# Nanobody variants against a Campylobacterota acyl-CoA thioesterase

Target, an acyl-CoA thioesterase from Campylobacterota: MKIYKYQFKVQSGDIDFNGHVNNVTYLEWMIDAATKHSASVGYGYEKCLELGGTWVAKSHAIEYKKPAFENDKLQMKTWIKDIGKLMSTRRYELTRPSDGALICEGKTEWVFVDSKKMRPMKIPQEIIEGFENY

Starting nanobody, numbered sequentially along the chain: QVQLQESGGGLVQAGGSLRLSCAASGSTSRIRIMGWYRQAPGKQRELLASITRSGVADYADSVKDRFTISRDNAKNTVYLQINSLKPEDTAVYYCNSLNYGLFRPGPSYWGQGTQVTVSS

All structures and outcomes here are computed rather than measured, and real binding may differ.

## Serine 54 to aspartate

The binder's Ser54, in CDR2, rests against the target's Phe8. With aspartate the design ranks about the same, and the starting sequence remains the running best. Asp54 keeps Phe8 and adds a hydrogen bond to the target's Trp29, but repulsion from nearby Asp14 and Asp32 probably cancels the benefit.

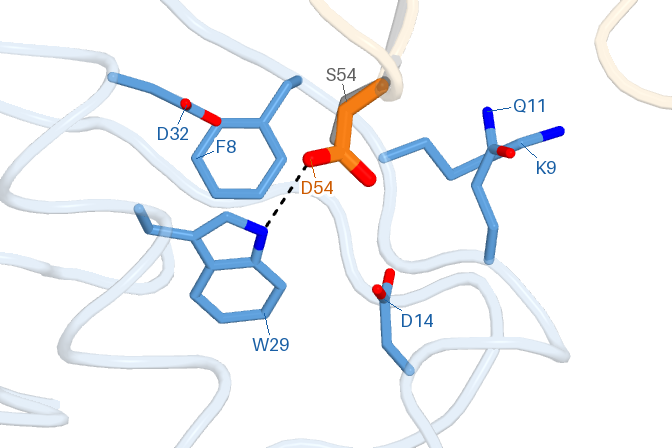
Serine 54 to aspartate, with the old side chain gray, the new one orange, and target residues including Phe8, Asp14, Trp29 and Asp32 blue. Only one of the repeated predictions is pictured each time, with dashes for its possible hydrogen bonds; some don't hold up in repeat predictions, and the text doesn't count them.

## Serine 54 to asparagine

The same serine on Phe8 now becomes an amide. This variant ranks higher and becomes the running best. Asn54 still packs on Phe8, so the contacts hardly explain the gain, though it plausibly offers aspartate's reach and polarity without the charge.

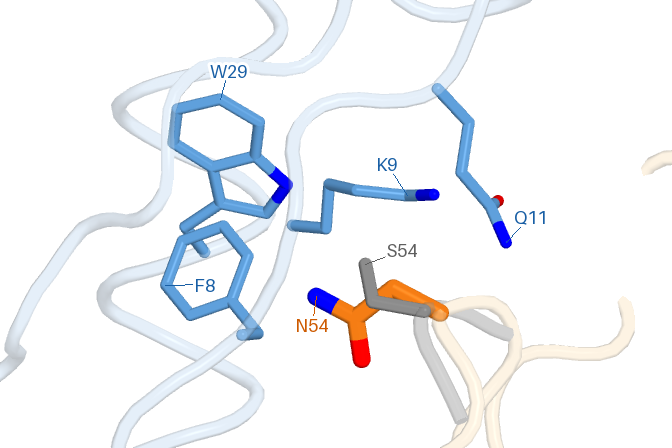
Serine 54 to asparagine, beside target Phe8, Lys9, Gln11 and Trp29.

## Asparagine 54 to serine, arginine 104 to valine, glycine 106 to proline

Asn54 sits on Phe8, while in CDR3 Arg104 and Gly106 only graze the target's Met118 and Tyr45, respectively. Together the swaps bring a large predicted loss. Ser54 shifts to Gln11, Val104 finds no steady partner, and Pro106 makes a backbone hydrogen bond to Tyr45. The binder's Leu98 leaves Tyr45, and its Tyr100 loses target Ile31 and the hydrogen bond to Asp32. CDR3 may be reshaped, but no single swap can be blamed.

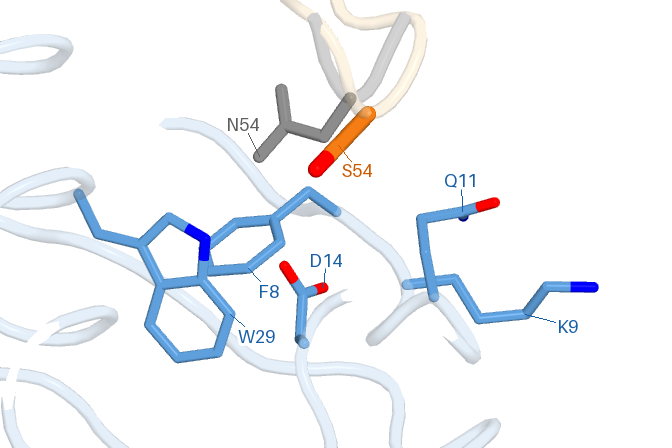
Asparagine 54 to serine, near target Phe8, Gln11, Asp14 and Trp29.

## Serine 108 to threonine

Ser108 in CDR3 packs on the target's Tyr45 and hydrogen-bonds to Glu46. Threonine is predicted to bind more weakly. Both interactions survive, so the contacts leave the loss unexplained; perhaps the extra methyl fits poorly.

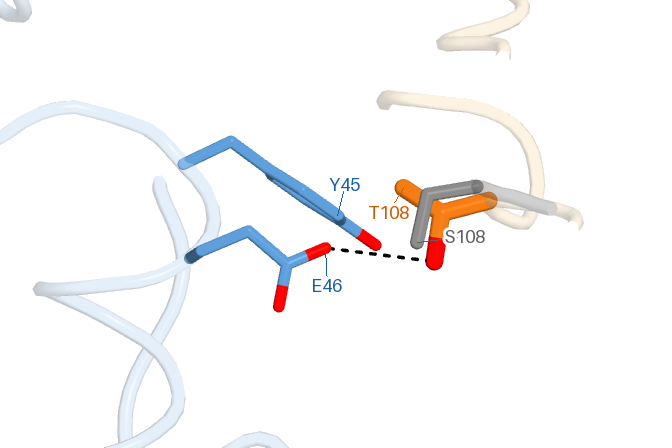
Serine 108 to threonine, against target Tyr45 and Glu46.

## Aspartate 58 to glycine

Asp58 in CDR2 forms a salt bridge with the target's Lys36. The swap is predicted to destabilize the complex severely, and the nanobody can no longer be placed reliably. Glycine removes the carboxylate and loosens the backbone, so the likely cost is an anchoring charge pair.

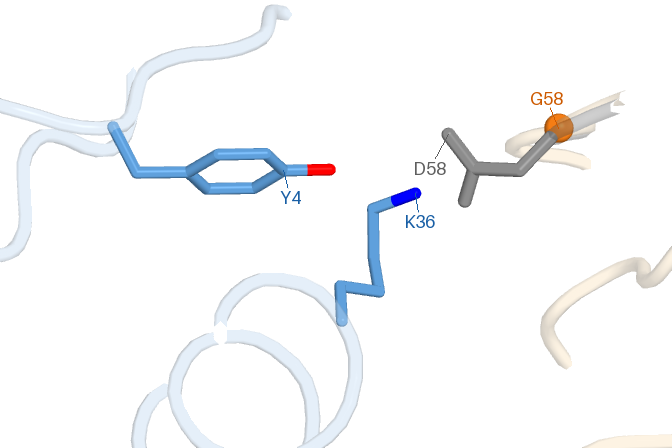
Aspartate 58 to glycine, laid onto the earlier design's pose beside target Tyr4 and Lys36.

## Asparagine 54 to methionine, tyrosine 100 to tryptophan, serine 108 to lysine

Asn54 touches Phe8, and Ser108 meets Tyr45 and Glu46. Tyr100 in CDR3 lies along the target's helical Ile31, Asp32 and Thr35, hydrogen-bonding to Asp32. The variant ranks far lower, with no dependable binding mode. Tryptophan lacks tyrosine's hydroxyl and lysine is much longer than serine, but any of the three swaps could be responsible.

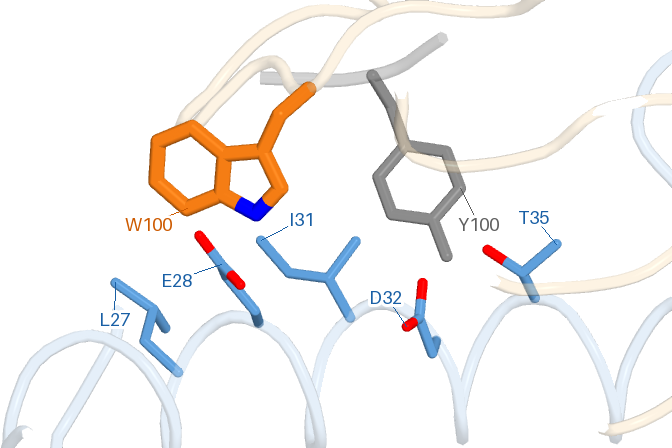
Tyrosine 100 to tryptophan, with target Ile31, Asp32 and Thr35.

## Arginine 53 to isoleucine, aspartate 58 to glycine, phenylalanine 103 to isoleucine

Arg53 in CDR2 brushes the target's Gln11, and Asp58 pairs with Lys36. Phe103 in CDR3 packs on the target's Ala57 and hydrogen-bonds to it backbone to backbone. The predicted loss is large, and the pose is again uncertain. Gly58 did this alone, so we learn little about either isoleucine.

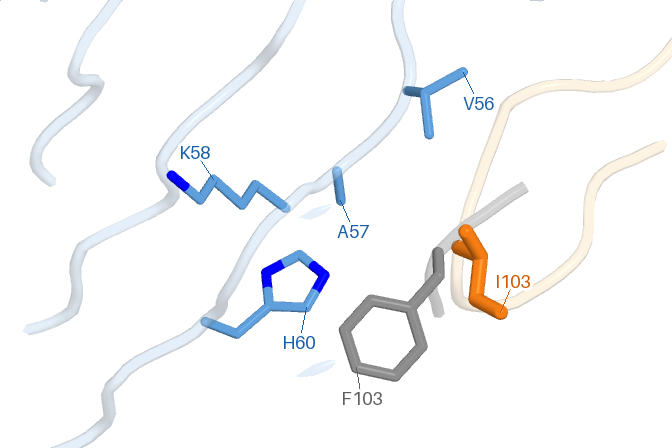
Phenylalanine 103 to isoleucine, near target Val56, Ala57, Lys58 and His60.

## Isoleucine 33 to threonine

Ile33 in CDR1 leans on the target's Thr35. With threonine, binding is predicted to be much weaker. Thr33 merely skims Asp32, the binder's Tyr100 loses its hold on that aspartate, and Ser108 loses its hydrogen bond to Glu46. New contacts, including binder Arg53 with target Glu28, do not compensate. Isoleucine's nonpolar bulk probably helps seat the neighboring loops.

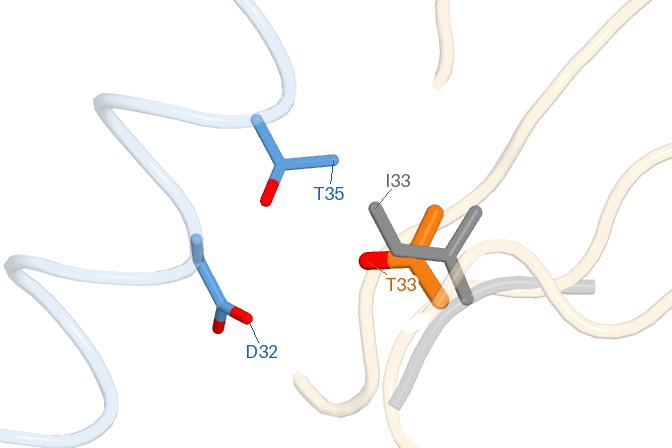
Isoleucine 33 to threonine, beside target Asp32 and Thr35.

## Arginine 53 to glutamate

Arg53 makes only glancing contact with Gln11. Reversing its charge ranks far lower and leaves no convincing pose. Little direct contact is at stake, so the likelier cause is a new carboxylate near the target's acidic Glu28 and Asp32.

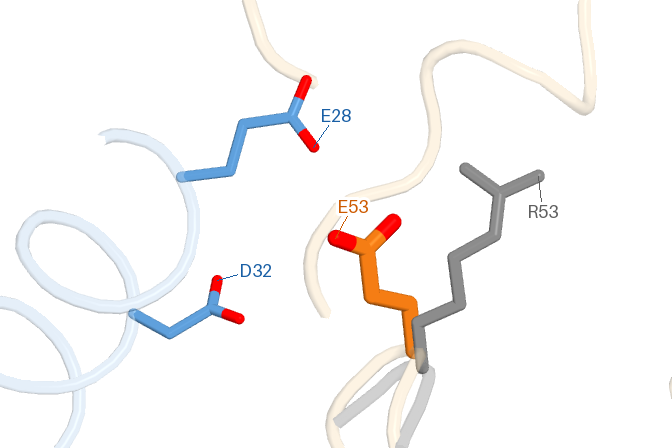
Arginine 53 to glutamate, laid onto the earlier design's pose near target Glu28 and Asp32.

## Arginine 32 to phenylalanine

Arg32 in CDR1 packs on the target's Glu28 and forms salt bridges with it and Asp32. Phenylalanine is predicted to destabilize the complex greatly. The ring scarcely reaches either acid, and although the binder's Arg53 picks up Glu28, this patch appears to need a positive charge at position 32.

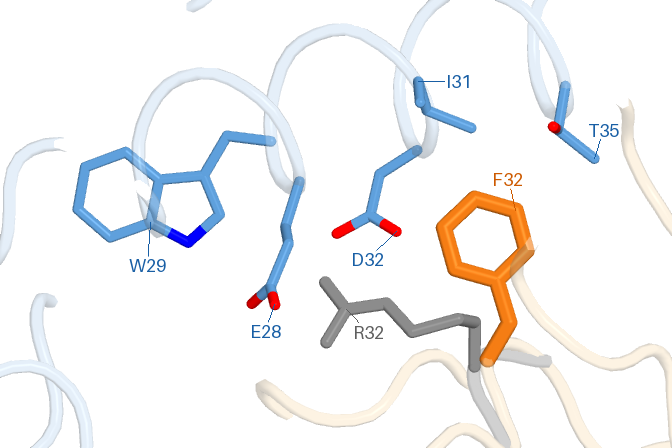
Arginine 32 to phenylalanine, facing target Glu28, Trp29 and Asp32.

## Proline 105 to alanine

Pro105 in CDR3 packs on the target's Tyr45. Alanine gives a predicted gain and is carried into the running best, alongside Asn54. It keeps Tyr45, while the binder's Arg104 settles onto target Val56. Removing the proline ring may let the loop fit more closely.

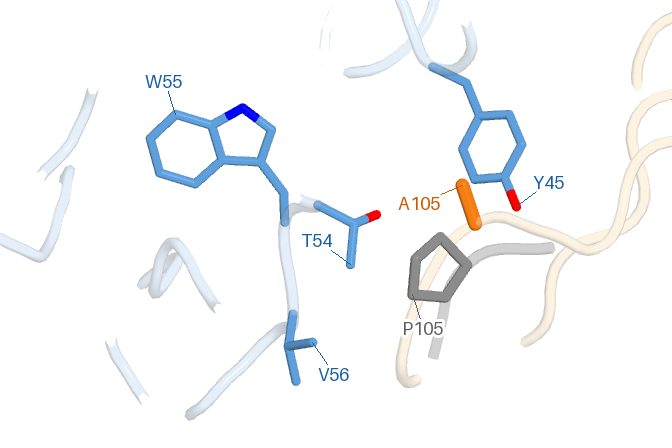
Proline 105 to alanine, with target Tyr45, Trp55 and Val56.

## Proline 107 to glutamate

Pro107, also in CDR3, lies at the fringe of Tyr45. The variant is predicted to bind more tightly and becomes the running best. Glu107 is just as peripheral, but binder Tyr100 gains packing on Thr35, and Arg104 on the target's Ile31 and Trp110. Meanwhile Asn54 gives up hydrogen bonds it had been making to Asp14, Trp29 and the Lys9 backbone. The benefit probably comes indirectly, through loop shape.

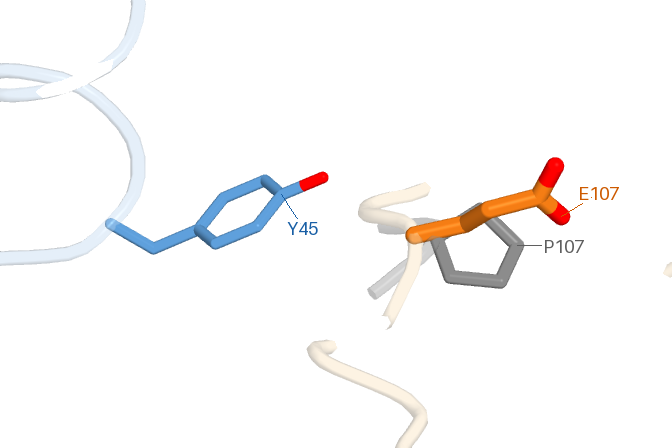
Proline 107 to glutamate, near target Tyr45.

## Arginine 53 to tyrosine

Arg53 still has only a light touch on Gln11. Tyrosine leaves the ranking essentially unchanged, so the running best stands. Tyr53 packs on Gln11, and the binder's Asn54 regains hydrogen bonds to Asp14 and the Lys9 backbone. Position 53 seems not to need a positive charge, even though it tolerates glutamate poorly.

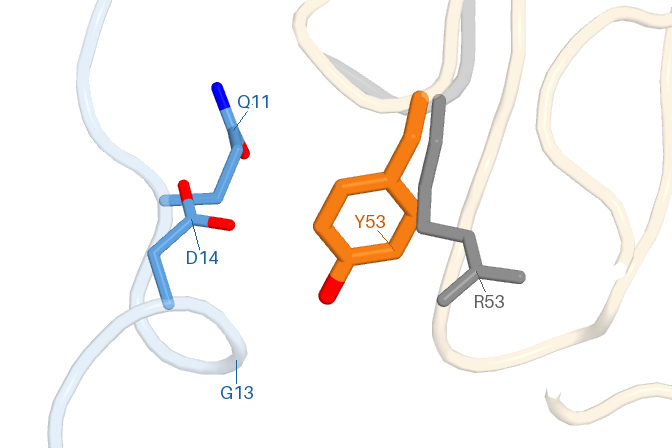
Arginine 53 to tyrosine, beside target Gln11, Gly13 and Asp14.

## Leucine 102 to arginine

Leu102 in CDR3 packs on the target's Leu27 and Ile31, and its backbone hydrogen-bonds to His60. Arginine ranks far lower. It makes no lasting contact, while binder Arg32 loses Glu28 and Tyr100 stops packing on Asp32. A charged side chain presumably cannot settle on this hydrophobic patch, and the surrounding interface shifts.

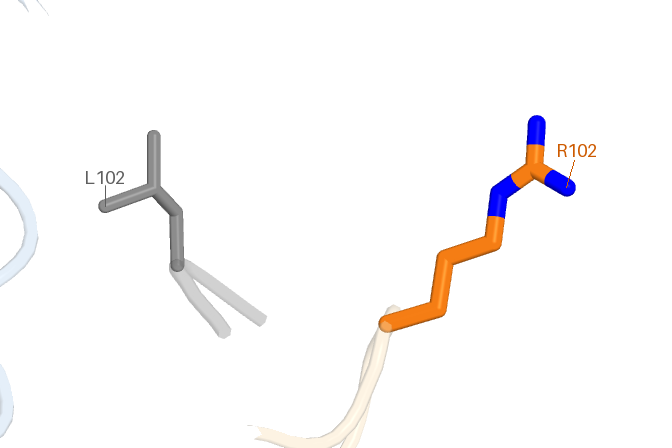
Leucine 102 to arginine, with the old binder laid onto the new pose and no target residue close enough to draw.

## Threonine 28 to isoleucine, arginine 53 to tyrosine, asparagine 54 to tyrosine

Thr28 in CDR1 has no steady target contact, Arg53 grazes Gln11, and Asn54 rests on Phe8. The combination is predicted to stabilize the complex and becomes the running best. Tyr54 packs among the target's Phe8, Gln11, Asp14 and Trp29, hydrogen-bonding to the last two, and binder Arg30 gains a salt bridge to Asp14. Ile28 stays out of contact and Tyr53 remains marginal. A ring with a hydroxyl suits this mixed aromatic and polar site, making Tyr54 the likeliest contributor, though it is never tested alone.

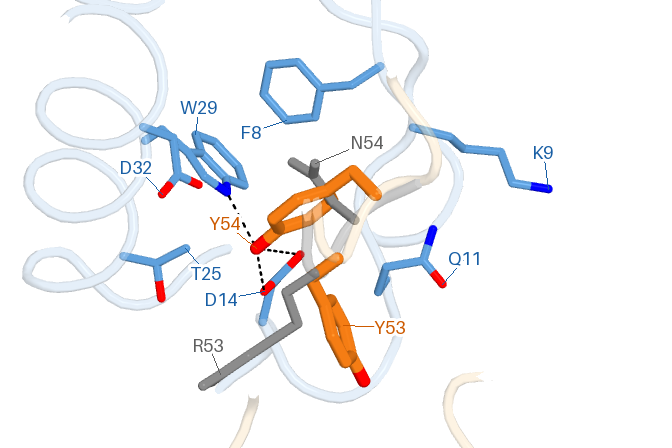
Asparagine 54 and arginine 53 to tyrosine, with target Phe8, Gln11, Asp14 and Trp29.

## Glycine 106 to leucine

Gly106 now hydrogen-bonds through its backbone to the target's Tyr45. Leucine brings a predicted loss and is not kept. It packs on Tyr45 in place of that bond, and binder Leu102 loses both Leu27 and His60. The added side chain probably pushes CDR3 out of its preferred shape.

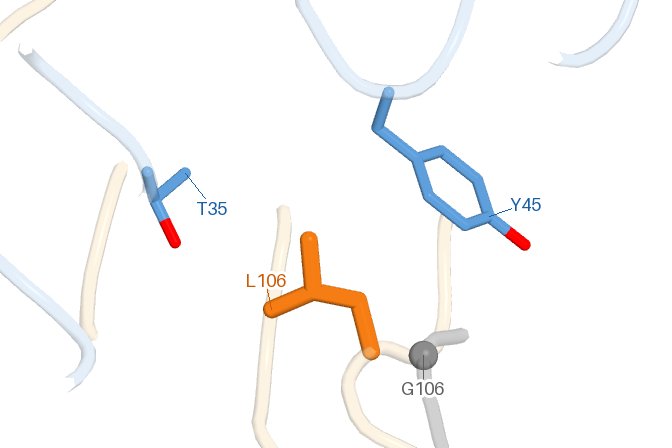
Glycine 106 to leucine, near target Thr35 and Tyr45.

## The overall best design

The best design carries Ile28, Tyr53, Tyr54, Ala105 and Glu107. It ranks far higher than the start, and its interface is predicted with confidence.

Final sequence: QVQLQESGGGLVQAGGSLRLSCAASGSISRIRIMGWYRQAPGKQRELLASITYYGVADYADSVKDRFTISRDNAKNTVYLQINSLKPEDTAVYYCNSLNYGLFRAGESYWGQGTQVTVSS

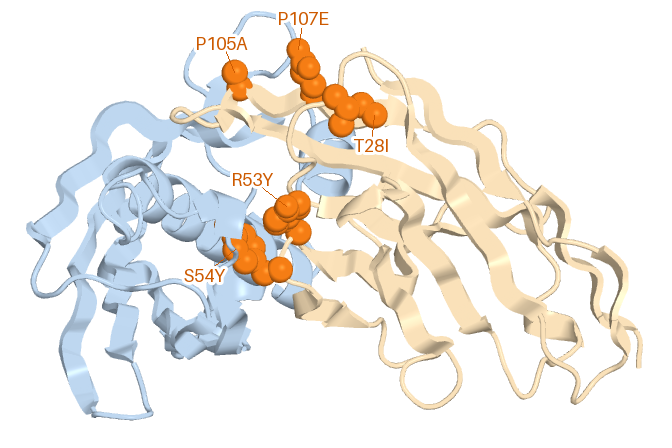
The whole final complex, with the target pale blue, the binder pale orange, and side chains that differ from the start as orange spheres.

## What this target wants from a binder

The predictions favor complementary charges: binder Arg32 against target Glu28 and Asp32, and Asp58 against Lys36, with Arg30 adding a bridge to Asp14. They favor nonpolar side chains at 33 and 102, where isoleucine meets Thr35 and leucine meets Leu27. Position 54 does best with a neutral hydrogen-bonding residue, asparagine or, in the best combination, tyrosine.

In CDR3, the favored designs keep Tyr100 along the target helix and the backbone bond from Phe103 to Ala57, although neither position is tested alone. Around target Tyr45 and Glu46, they prefer small residues, Ala105, Gly106 and Ser108, with glutamate replacing proline at 107.

The predictions argue against glutamate at 53, stripping the charge from 32 or 58, polar or charged replacements at 33 and 102, and added bulk at 106 or 108.